How does a small protein grip a surface where oily side chains lie among charged ones? It has to cover the hydrophobic groups without stranding charges away from water. The target posing this problem is a VapC family toxin from a type II toxin-antitoxin system of Methanomicrobiales, and the binder is a helical miniprotein of 88 residues. All structures and outcomes here are computed, and none has been tested by experiment.

Target sequence: MIYLDSNVFLYAILYEENSFPQVHQSKQLLSDIIRHNIQACTSILTWDEIVFVVRKKIGIDESIRTGEKFLSFPNMRFIEPDHEILTIAQDFITSYKIRPRDAIHAASAYHYGAKAFVSDDSDFDCMKEIQRVSLQDYSQ

Starting binder, the first lead: QEEEEEELSEEEEEALEEWLNDFFSPFRSFVRRKLMERFGLSEEQVDRILARHDQAEGEFSFSSIRRRYIDNPNMSEEELLRFLLRNQ

Trial 1. What does L8Y+E17M, in the binder's opening loop and helix 1, do?

Result: The pair outperforms the starting design in silico and becomes the current lead. Leu8 had no steady partner, whereas Tyr8 hydrogen-bonds to the target's His36. Met17 trades a salt bridge with target Arg35 for packing against that residue and Ile34. Either mutation could be responsible.

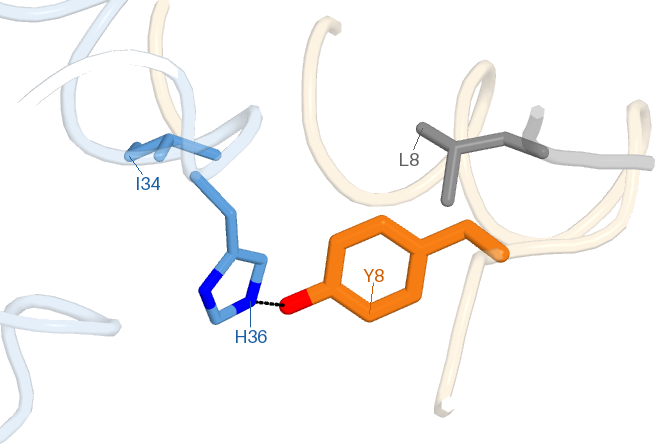
L8Y beside target Ile34 and His36, with the old side chain gray, the new one orange and target residues blue. Here and below, any dashes link polar atoms that lie close in one sampled model; a bond that most other predictions lack is treated as absent in the text.

Trial 2. How does F23M+F24M, midway along helix 1, fare?

Result: Predicted affinity is far lower, and no reliable binding arrangement emerges. In the lead, Phe23 nestles among target Phe9, Ile13, Lys69, Phe70 and Phe73, while Phe24 meets Ala12, Lys27 and Leu30. Flexible methionines probably cannot replace these broad, rigid rings.

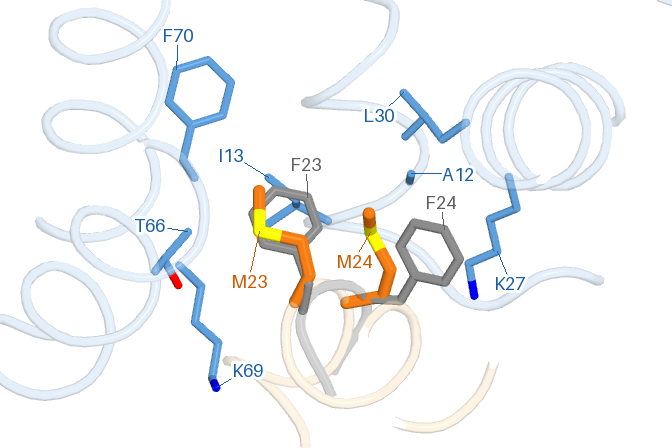
F23M+F24M with target Ala12, Ile13, Lys27, Leu30, Lys69 and Phe70.

Trial 3. What follows from adding a hydroxyl in helix 1 with F27Y?

Result: The variant underperforms the current lead in silico. Phe27 only grazes target Ile58, and Tyr27 makes firmer contact, so the contacts do not explain the loss.

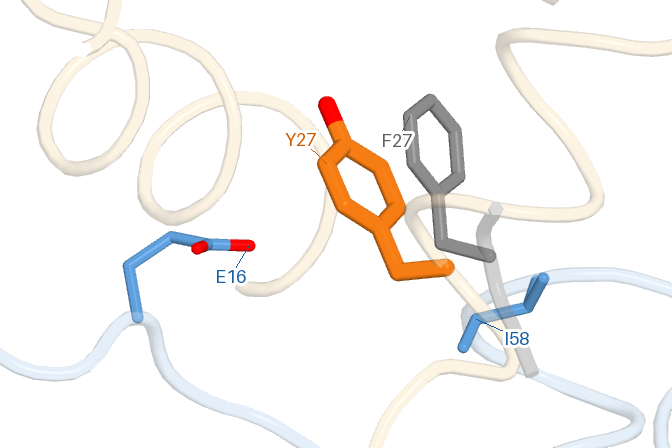
F27Y near target Glu16 and Ile58.

Trial 4. And F30Y+R33K, farther along that helix?

Result: Predicted affinity is lower. Tyr30 keeps the contacts with target Ile58 and Glu62. Lys33, however, loses arginine's salt bridges to target Asp61 and Glu62 while staying near the positive Arg65. That is a plausible cost, though the mutations are not separated.

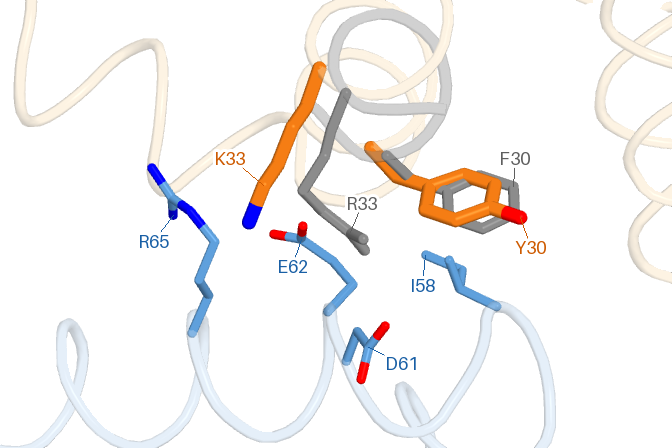
F30Y+R33K with target Ile58, Asp61, Glu62 and Arg65.

Trial 5. What happens when E13R reverses a charge early in helix 1?

Result: Predicted affinity is about unchanged, and the lead stays. Glu13's salt bridge to target Arg35 disappears, as does Tyr8's bond to target His36, suggesting that neither is essential.

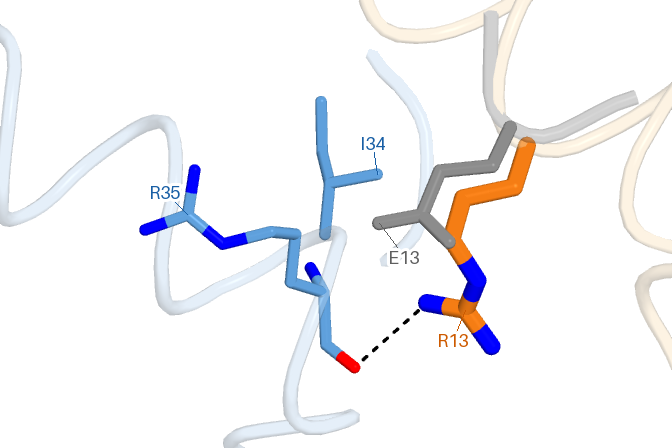
E13R beside target Ile34 and Arg35.

Trial 6. How do the helix 1 mutations L20I+F27L compare with the lead?

Result: They underperform it by a wide margin in silico, leaving the binder's placement uncertain. Leu20 had rested against target Leu30, Ser31, Ile34 and Phe73, and Phe27 lay at the edge of Ile58. Both replacements are hydrophobic, so shape may be the problem.

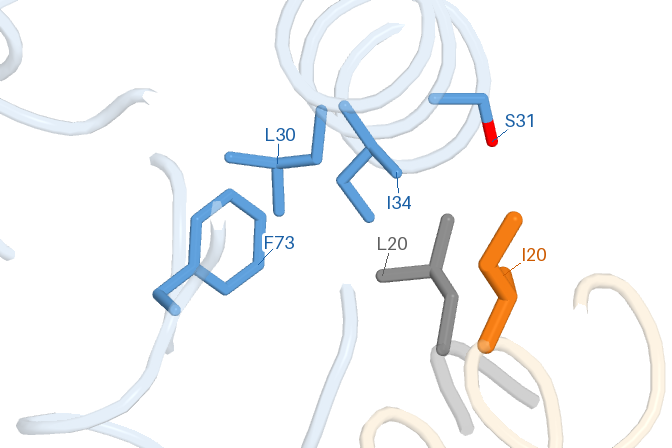
L20I among target Leu30, Ser31, Ile34 and Phe73.

Trial 7. What comes of E13N+F24Y, also in helix 1?

Result: Predicted affinity is higher, and this becomes the current lead. Asn13 gives up the salt bridge to target Arg35, and Tyr24 keeps phenylalanine's contacts with Ala12, Lys27 and Leu30. In helix 3, the binder's Phe62 now reaches target Glu16 and its Ser63 hydrogen-bonds to target Asn18. Neither mutation can be credited alone.

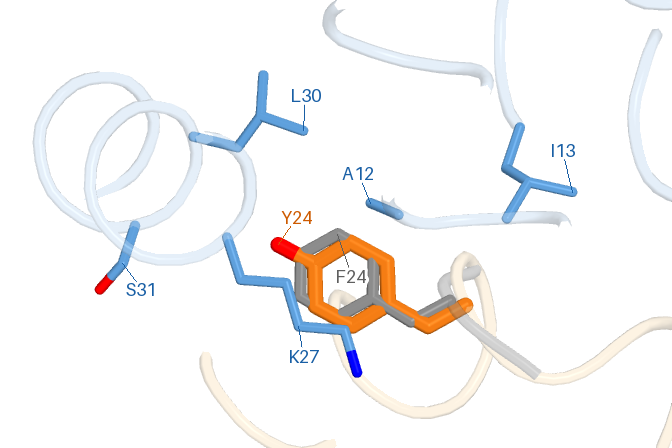
F24Y with target Ala12, Ile13, Lys27, Leu30 and Ser31.

Trial 8. Where does L16V+Y24D, shrinking two helix 1 side chains, take the design?

Result: Predicted affinity is much lower. Val16 still touches target Ile34 and adds Ser31 and Arg35. Asp24 forms a salt bridge with target Lys27, but it sits near the negative Glu16 and no longer covers Ala12 or Leu30. The new charge pair probably cannot repay the loss of a ring.

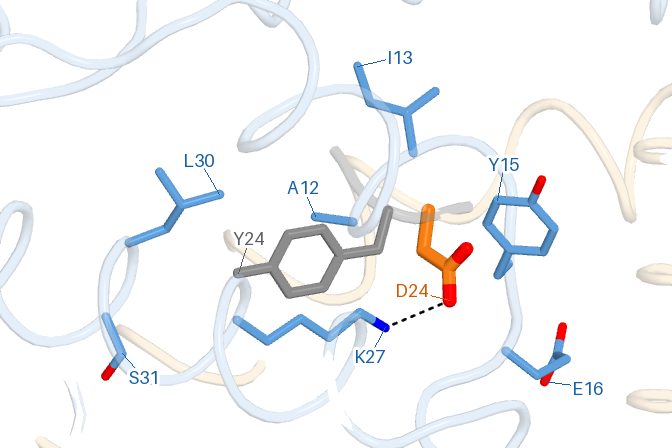
Y24D with target Ala12, Glu16, Lys27 and Leu30.

Trial 9. What is the effect of L20I+Y69K, in helices 1 and 3?

Result: The pair underperforms in silico. Ile20 retains target Leu30 and Ile34 but loses Ser31 and Phe73. Binder position 69 only brushes the target before and after, so the poorer fit at 20 is the more visible suspect.

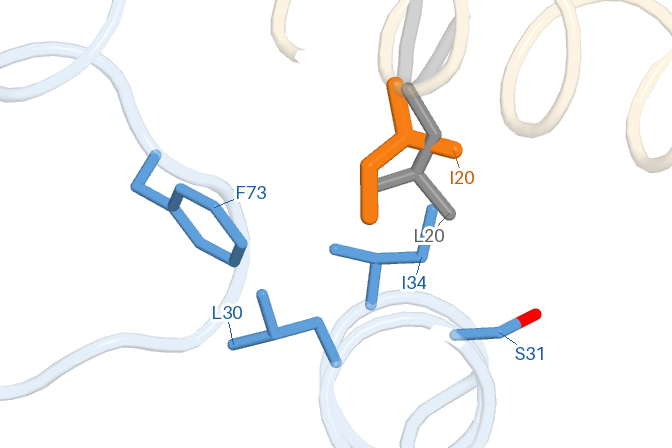
L20I with target Leu30, Ser31, Ile34 and Phe73.

Trial 10. What about Y8V+L20I, in the opening loop and helix 1?

Result: Predicted affinity is lower. Tyr8 hardly reaches the target in this lead, and Val8 is similar. Ile20 keeps target Phe73 this time but again misses Ser31. Isoleucine branches closer to the backbone than leucine and may fit less well, although L20I is never tried alone.

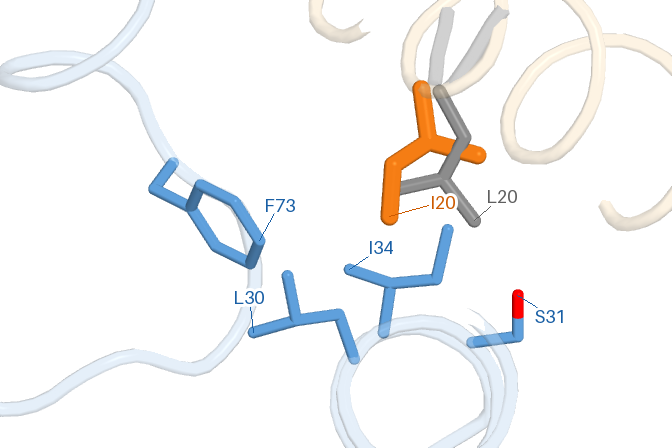
L20I next to target Leu30, Ser31, Ile34 and Phe73.

Trial 11. How does L16I+R82Q, in helices 1 and 4, turn out?

Result: It underperforms the current lead in silico. Position 82 has no lasting target contact either way. Ile16 adds target Arg35 to Ile34, yet binder residues 20 and 24 both lose target Leu30. Like Val16, it may disturb neighboring packing by branching near the backbone.

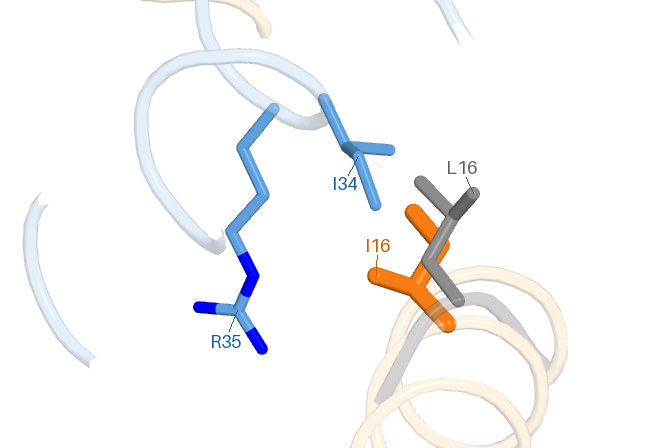
L16I beside target Ile34 and Arg35.

Trial 12. What does F27L do by itself?

Result: Predicted affinity is far lower. Both Phe27 and Leu27 lie against target Ile58, so the contacts leave the drop unexplained. Since tyrosine also fares worse, the position seems to need phenylalanine's particular shape and nonpolar ring.

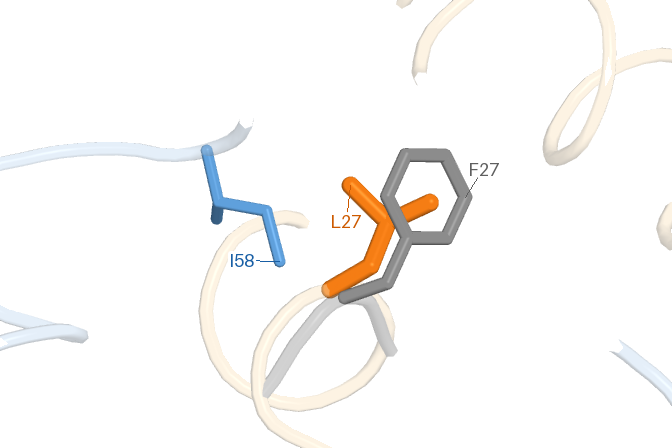
F27L next to target Ile58.

Trial 13. What if Y24F+S63A removes a hydroxyl each from helices 1 and 3?

Result: The variant underperforms in silico. Phe24 keeps tyrosine's contacts, but Ala63 cannot hydrogen-bond to target Asn18. Nearby, the binder's Arg67 lets go of target Tyr15 and the Ser19 backbone, so a looser hold on this target loop may be the cause.

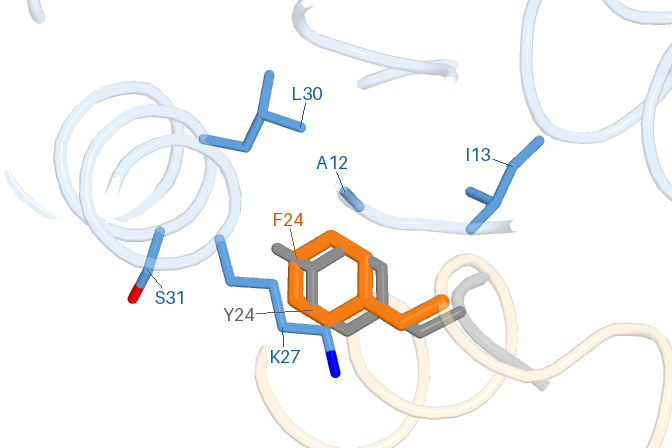
Y24F with target Ala12, Ile13, Lys27, Leu30 and Ser31.

Trial 14. How does the design respond to W19D in helix 1?

Result: Predicted affinity is much lower, with no dependable model of the complex. Trp19 had spread across target Lys69, Ser72, Phe73 and Pro74. A short, charged aspartate presumably cannot cover this largely nonpolar patch.

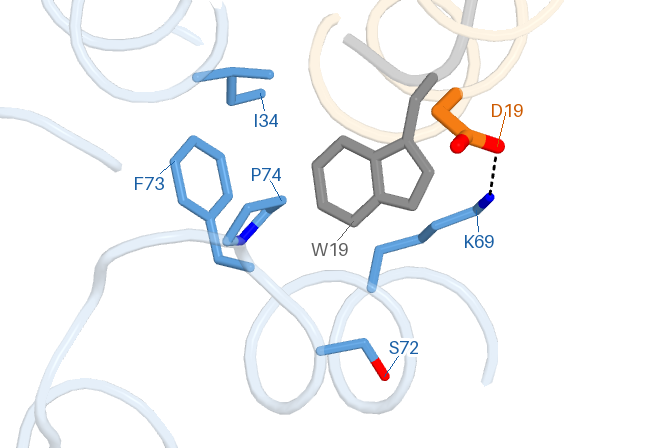
W19D with target Ile34, Lys69, Ser72, Phe73 and Pro74.

Trial 15. What does removing a helix 3 charge with R66Q bring?

Result: The variant outperforms the current lead in silico and replaces it. Gln66 keeps the contact with target Tyr15 and the hydrogen bond to Leu14's backbone, but drops the bond to Ile13's backbone and the salt bridge with Glu16. Binder Tyr8 also regains its bond to target His36. A neutral amide may cost less to shield from water than arginine, though the contacts alone do not establish why it helps.

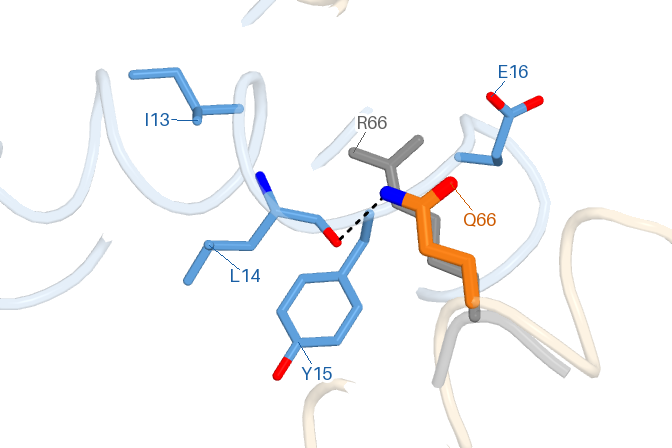
R66Q with target Ile13, Leu14, Tyr15 and Glu16.

Trial 16. What does Y24F+F60N, in helix 1 and the loop before helix 3, change?

Result: The pair is roughly level with the lead in silico and is not kept. Phe24 adds target Leu30 to Ala12 and Lys27, while position 60 has no steady target partner. Either ring appears acceptable at 24, which points to S63A as the likelier cost in trial 13.

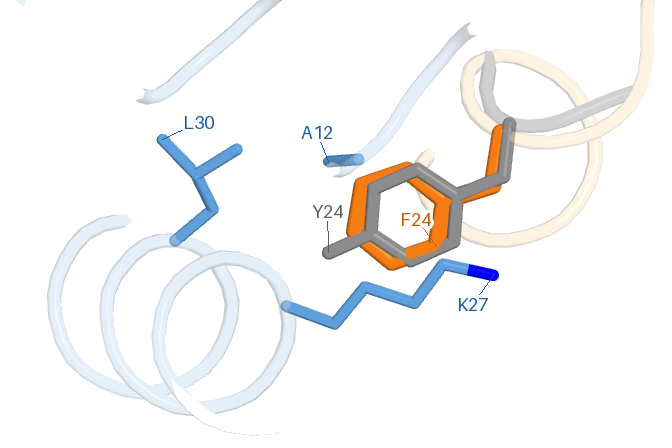
Y24F beside target Ala12, Lys27 and Leu30.

The best design comes from trial 15 and carries L8Y+E13N+E17M+F24Y+R66Q. Its interface is confidently modelled, and its predicted affinity is far higher than the starting design's.

Final binder: QEEEEEEYSEEENEALMEWLNDFYSPFRSFVRRKLMERFGLSEEQVDRILARHDQAEGEFSFSSIQRRYIDNPNMSEEELLRFLLRNQ

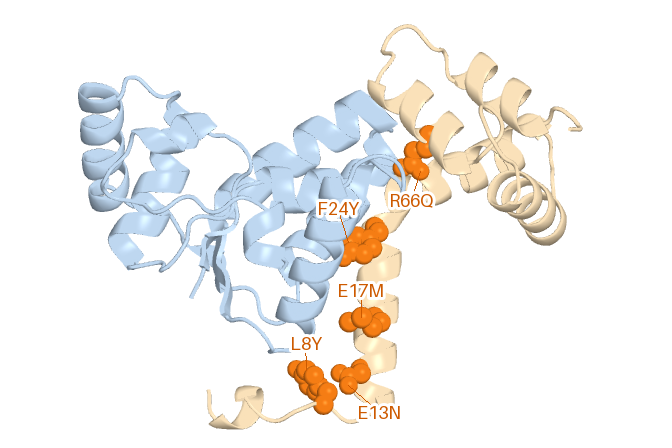
The final complex, with the target pale blue, the binder pale orange and the side chains that differ from the start as orange spheres.

The predictions favor a hydrophobic face on binder helix 1: Trp19 over target Phe73 and Pro74, Phe23 among Phe9, Ile13 and Phe70, phenylalanine or tyrosine at 24 beside Ala12 and Lys27, and Phe27 against Ile58. On evidence from paired mutations, they also prefer leucines at 16 and 20 near target Ile34, Arg33 facing Asp61 and Glu62, and Ser63 bonded to Asn18. At 66, they favor neutral glutamine against the target's Leu14 backbone.

They argue against trading these rings for flexible or acidic side chains, or the leucines for isoleucine or valine. Salt bridges at binder positions 13, 17 and 66 appear dispensable, and an added contact is no guarantee of higher predicted affinity.